# Reading the interface between a minibinder and 6-carboxy-5,6,7,8-tetrahydropterin synthase

The starting design is a 76-residue minibinder that lays its third helix across strands, loops and a helical stretch of bacterial 6-carboxy-5,6,7,8-tetrahydropterin synthase.

Target sequence: MYRLKTSATFDSAHFLAGYDGKCANIHGHCWRIEAEFSGEELEPVGQERGMLMDFSVIKKAVRSLADSFDHTFIFEEGSLRPATISALTDEGFSLTPVPFRPTAENFAKCFFDKFAAQGLPVTKVRVYETQDNCAEYEVD

Starting design: GDGEPLDEEDRALLAEAEQLARKIVEAGEFSPETRAELRRLRAEFERRDEEKGTKRITFEFDVIVIAAIVAVQASQ

The predicted pose of the binder on its target:
């Protein structure tokens, strides 16, 4: 089994609506996405011979996903009143609504599914919300 | 965090952001006056980050002020 891994970071704020604790308050992280792509066979011919796939492909995919969340306020759909959303967007803040509670676990699955939907051979996604704390999603 | 320590200008700008956030929360509203102050101050953070080639303190500003706006809007 061959494995390729790459990572990218993004800065975002979020909160856990309805949570009984400090995470219900808006706070920011420097998030890091690590994605692993796997396969059994290398390309036998052509420009990519001897590669599982070109690193440029996976670097671009992971960086593009990270950039789509970078410097945004991530919130669960329905957790903010429309007036609050308008107040923030009127001032030029970038908001990213998500259909799930924005936990590191849910981000890991979300990002995995996005890479898989692109046809990439993703096998694992790890999301760090701090240097020490990460969540991971993989399929057997 | 990681990265270099904030310098004196950065700390002064962040202190102004904290004052703006307190003003919003204490007033119980996000008024036209504090909207104008927000826009002027945010432009200063963006200028500072552009000079340093980073986006760090603008992000810190955004976190501080978004929290204040959300807090007062939730009480409406």
């Amino acid at each position: 089994m061959y494995r390729l891994k790459t990572s990218a970071t993004f800065d975002s704020a979020h909160f856990l609506a309805g949570y009984d604790g400090k995470c219900a308050n808006i706070h920011g992280h420097c998030w890091r996405i690590e994605a692993e792509f796997s396969g059994e066979e290398l390309e036998p011919v052509g420009q990519e011979r001897g590669m599982l796939m070109d690193f440029s492909v996976i670097k671009k995919a992971v960086r593009s996903l990270a950039d789509s969340f970078d410097h945004t306020f991530i919130f669960e759909e329905g957790s903010l009143r429309p007036a609050t959303i308008s107040a923030l967007t009127d001032e030029g803040f970038s908001l990213t609504p998500v259909p799930f509670r924005p936990t590191a676990e849910n981000f890991a699955k979300c990002f995995f599914d996005k890479f898989a939907a692109q046809g990439l051979p993703v096998t694992k996604v790890r999301v760090y919300e701090t240097q020490d704390n990460c969540a991971e999603y993989e399929v057997d | 965090g990681d990265g270099e320590p904030l310098d004196e200008e950065d700390r002064a700008l962040l202190a102004e952001a904290e004052q703006l956030a307190r003003k919003i929360v204490e007033a119980g509203e996000f008024s036209p006056e504090t909207r104008a102050e927000l826009r002027r101050l945010r432009a200063e953070f963006e200028r500072r980050d552009e000079e340093k080639g980073t986006k760090r303190i603008t992000f810190e500003f955004d976190v501080i002020v978004i929290a204040a706006i959300v807090a007062v809007q939730a009480s409406q």

Along helix 3, binder F59 rests on target D11, S12 and H71, while binder I66 meets target F73, L88 and F93. From helix 2, binder R35 and R39 form salt bridges with target E91.

All structures and binding effects here are model predictions, and experiments might show something different. Every replacement is made in the binder, starting from the best design so far, called the reference.

## A43E

What does glutamate do at A43, a helix 2 position with no steady hold on the target? The design ranks better and becomes the reference. E43 makes no lasting contact either, so the benefit is probably indirect. Binder R56, V63 and V65 now engage target D11, H27 and F93, respectively, while binder L38 leaves F93 and R39 loses its salt bridge.

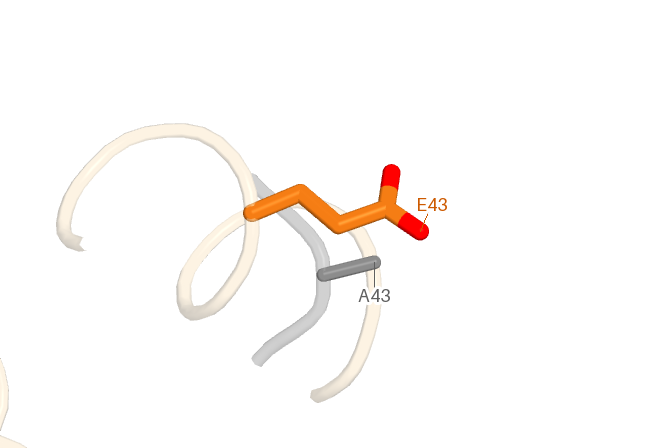
A43E, with no target residue near enough to draw; close-ups show old side chains in gray, new ones in orange and target residues in blue. The close-ups each come from a single predicted structure, whose polar contacts are dashed; the description keeps to bonds found in a majority of the models.

## I66H

Can histidine stand in for I66, which nestles among target I26, F73, L88 and F93? It scores far below the reference. The binder cannot be placed reliably, suggesting that this oily patch resists a polar ring.

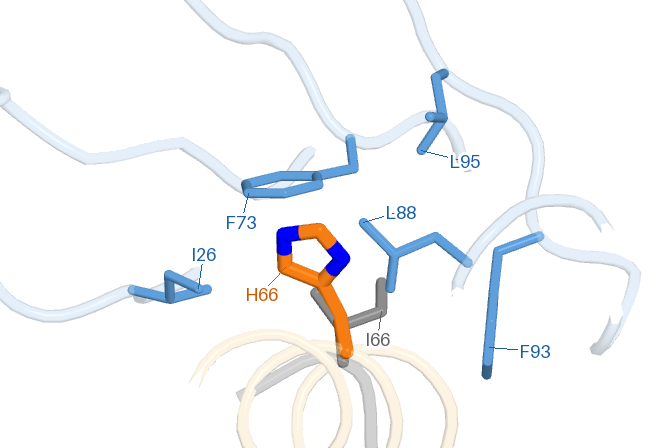
I66H overlaid on the reference pose, with target I26, F73, L88 and F93.

## F30H

Binder loop residue F30 leans on target E91, so what follows if it becomes histidine? The ranking hardly moves, and F30 stays. Histidine keeps the contact and adds a hydrogen bond to E91, which may merely replace one with water.

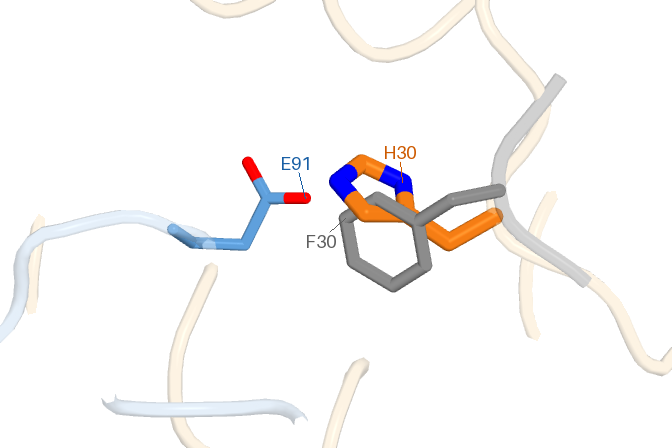
F30H beside target E91.

## R56L

What happens when leucine replaces R56, the helix 3 salt-bridge partner of target D11? The design scores about level with the reference and is not kept. Leucine finds no steady contact, so the bridge appears dispensable.

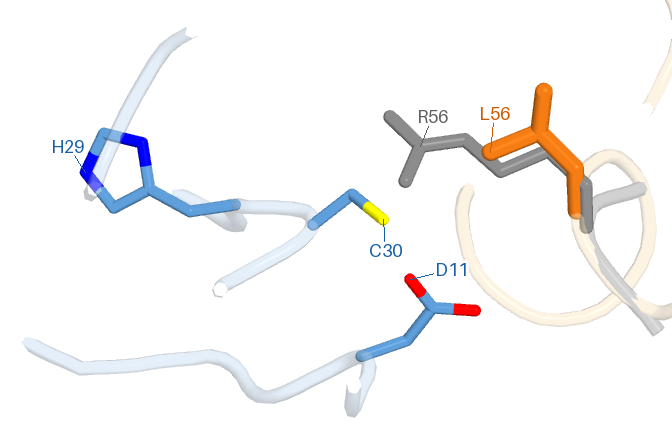
R56L with target D11, H29 and C30.

## R56Y

And if that same partner of D11 becomes tyrosine? This replacement is computed to be strongly unfavorable. The ring only grazes D11. Since leucine also gives up the bridge, aromatic bulk may be responsible, though the contacts do not settle it.

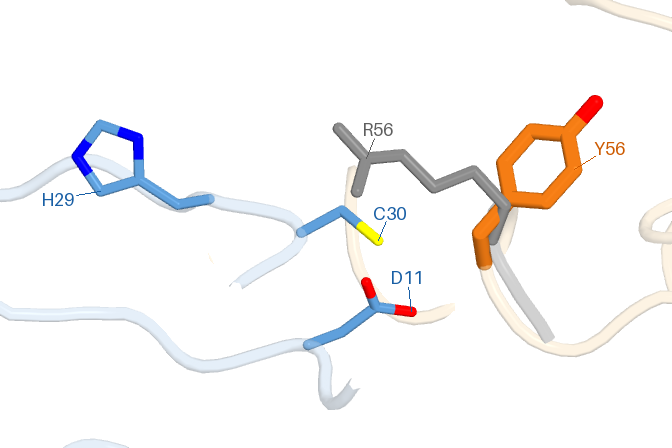
R56Y with target D11, H29 and C30.

## I66E

How does glutamate fare in place of I66, against target I26, F73, L88 and F93? The design ranks far worse, with no dependable binding arrangement. Burying a charge is costly, and together with histidine this points to a need for nonpolar packing.

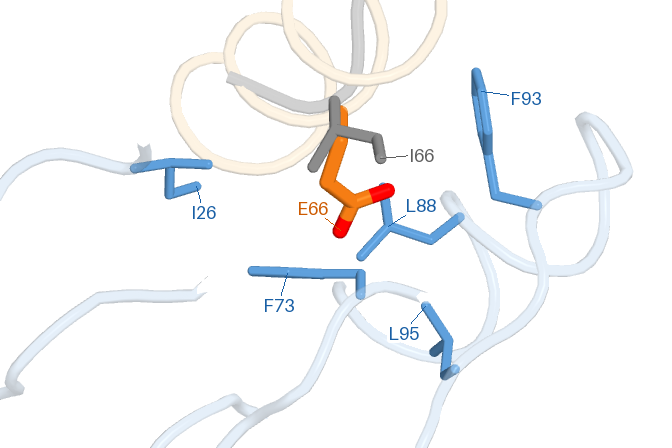
I66E overlaid on the reference pose, with target I26, F73, L88 and F93.

## V70A

V70 on helix 3 touches target I26, T84 and L88; what comes of trimming it to alanine? Predicted binding is essentially unchanged, and valine stays. Alanine only brushes I26 and T84, so close packing here seems to contribute little.

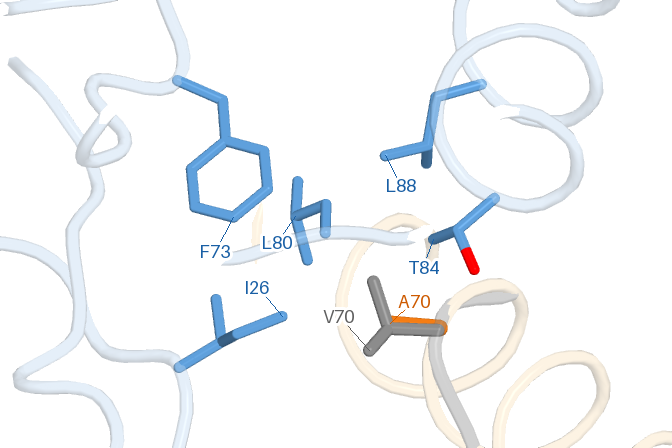
V70A with target I26, T84 and L88.

## F59K

Would lysine suit the place of F59, whose ring lies on target D11, S12, G28 and H71? It is predicted to diminish binding sharply, and the binder's placement becomes uncertain. A possible attraction to D11 apparently cannot make up for a broad, flat ring.

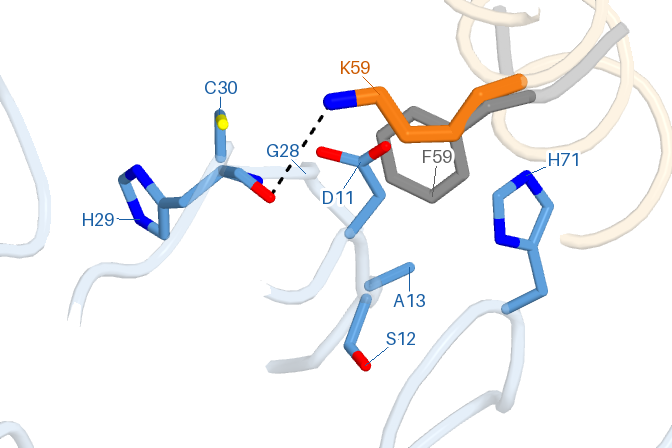
F59K with target D11, S12, G28 and H71.

## L38N/F59Q

What if glutamine takes that ring's site, while L38 on helix 2, currently without steady contact, becomes asparagine? The pair scores far below the reference and yields no trustworthy complex. Losing the ring is a plausible cause, but the effects cannot be separated.

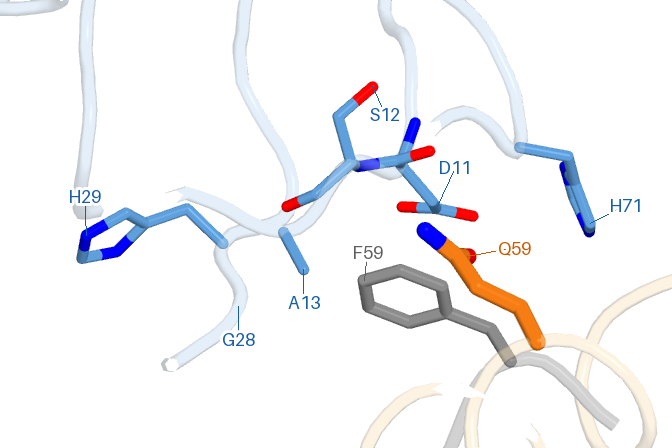
F59Q with target D11, S12, G28 and H71.

## F30W/V65I

Binder F30 touches target E91, and V65 on helix 3 touches target F93; how does enlarging both play out? The design ranks about the same, and neither replacement is kept. Both contacts persist, and tryptophan adds a hydrogen bond to E91. As with F30H, that extra bond comes with no evident gain.

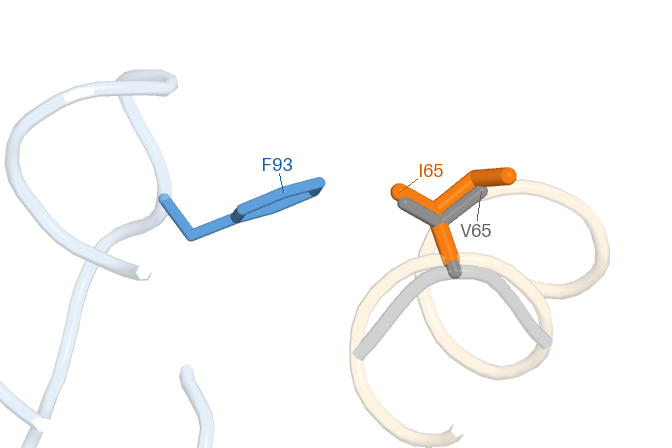
V65I beside target F93.

## D62K

What does reversing the charge do at D62, which lies against target F93 from helix 3? It is predicted to boost binding, and D62K joins A43E in the reference. Lysine still touches F93 and gains a hydrogen bond to target H71. Its long hydrocarbon stem probably suits the aromatic neighbor better than a carboxylate does, while its amine reaches a polar partner.

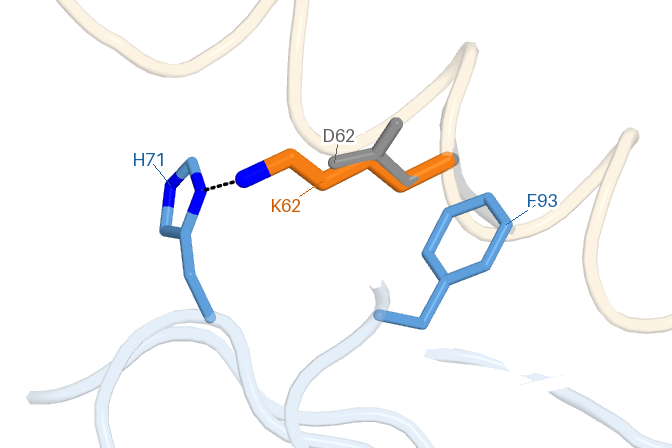
D62K with target H71 and F93.

## I69A

I69 on helix 3 contacts target A87, L88, E91 and F93; what comes of trimming it to alanine? The design ranks far worse and has no reliable placement. A methyl group probably leaves a gap over the hydrophobic patch. Compare V70A: neighboring positions can differ greatly in their need for bulk.

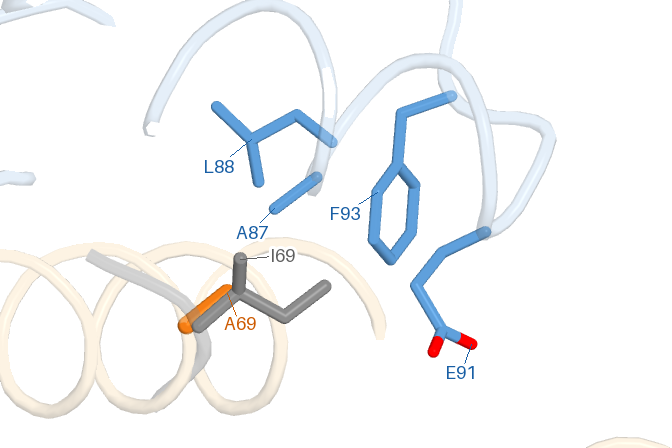
I69A with target A87, L88, E91 and F93.

## R35E

What does reversing the charge do at R35, which pairs with target E91? The result scores below the reference. Glutamate holds no steady contact, and binder K62 loses its hydrogen bond to target H71. Turning an attraction into a repulsion is the likely cost.

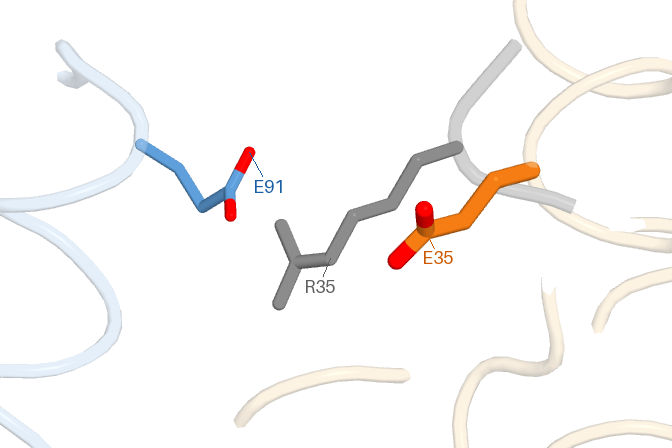
R35E beside target E91.

## R35Q/I69E

Suppose glutamine replaces R35, the partner of target E91, and glutamate replaces I69 over target A87, L88, E91 and F93: what then? The combination is computed to be highly unfavorable, leaving the bound arrangement unresolved. An acid among nonpolar residues and beside E91 looks costly, although the lost arginine may also contribute.

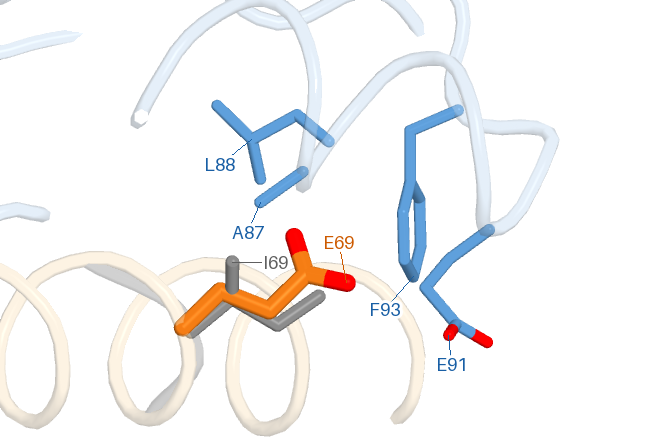
I69E overlaid on the reference pose, with target A87, L88, E91 and F93.

## A67M

A67 on helix 3 only skims target I26, so how does a longer methionine fare? It ranks far worse. Methionine does settle against I26, but binder K62 loses its hydrogen bond to target H71. The bulk may nudge the helix, though the contacts do not fully explain so large a drop.

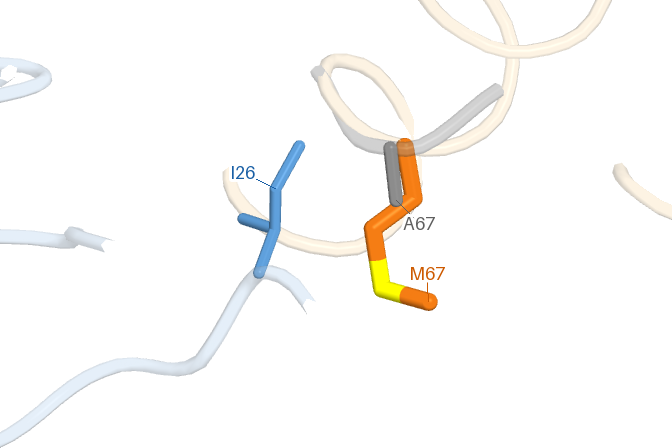
A67M beside target I26.

## F59N

Can asparagine take over from F59 against target D11, S12, G28 and H71? The design scores far below the reference, and no convincing complex emerges. A short polar amide probably cannot cover the surface that phenylalanine does.

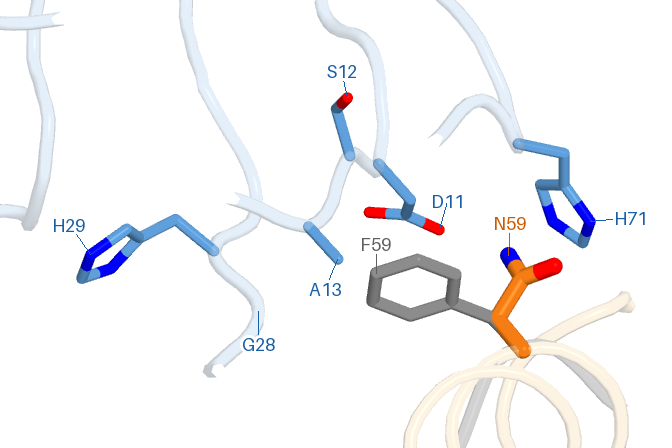
F59N overlaid on the reference pose, with target D11, S12, G28 and H71.

## V63S/Q76W

V63 on helix 3 rests on target H27, while the binder's terminal Q76 has no steady partner; what do serine and tryptophan bring? Together they are predicted to diminish binding greatly, with the binder's position left in doubt. Serine may weaken both packing and the helix, but tryptophan's share is unknown.

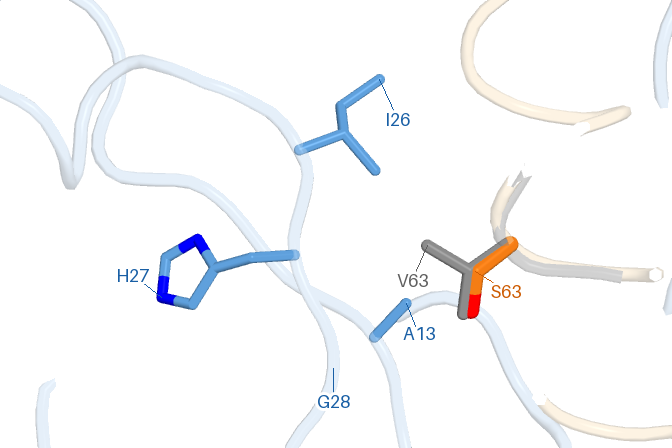
V63S overlaid on the reference pose, with target A13, I26, H27 and G28.

## E4G/V65M

Binder loop residue E4 has no steady partner, while V65 rests on target F93; what do glycine and methionine bring? The design ranks better, and both enter the reference. G4 has no lasting contact, and M65 stays on F93. Binder F30 and R39 regain target E91 and binder L38 returns to F93, while I69 leaves E91. Flexible methionine may fit F93 more comfortably, but neither replacement is tested alone.

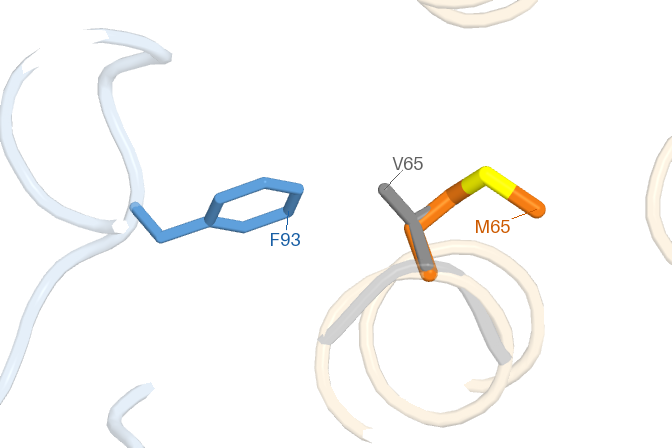
V65M beside target F93.

## F59H

Does histidine, another flat ring, serve where F59 meets target D11, S12, G28 and H71? It is computed to be strongly unfavorable. Histidine keeps these contacts except G28, and binder K62 now touches H71 without a hydrogen bond. The site seems to need phenylalanine's size and nonpolar character as well as its flatness.

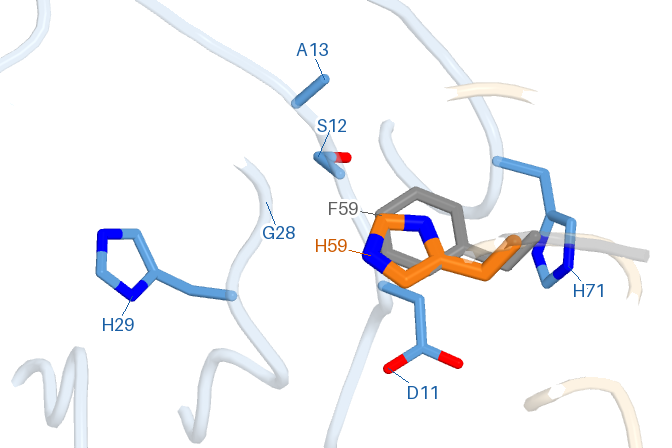
F59H with target D11, S12, G28 and H71.

## What the predictions favor

The best design carries E4G/A43E/D62K/V65M. It ranks far better than the start, and its interface is predicted with confidence.

Final design: GDGGPLDEEDRALLAEAEQLARKIVEAGEFSPETRAELRRLREEFERRDEEKGTKRITFEFKVIMIAAIVAVQASQ

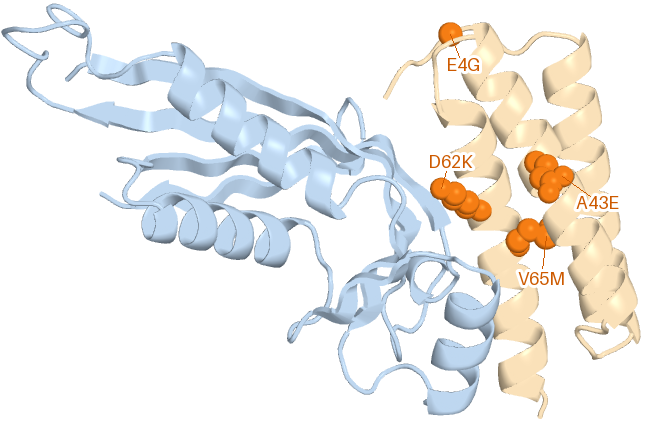
The final complex, with the target in pale blue, the binder in pale orange and side chains that differ from the start as orange spheres.

The predictions favor a helix with substantial nonpolar side chains at a few anchors. These are phenylalanine at 59 against target D11, S12, G28 and H71, and isoleucines at 66 and 69 on the patch around target L88 and F93. Valine at 63 and methionine at 65 may help, though the evidence comes only from paired replacements.

Around these anchors, the predictions favor lysine at 62, reaching target H71, and arginine at 35, facing target E91. Glutamate at 43 seems to help indirectly. The salt bridge from binder R56 and the bulk of V70 appear to matter little, as does a hydrogen bond from position 30.

The choices to avoid are polar or charged side chains at 59 and 66, alanine and probably an acid at 69, an acid at 35, tyrosine at 56 and methionine in place of the small alanine at 67.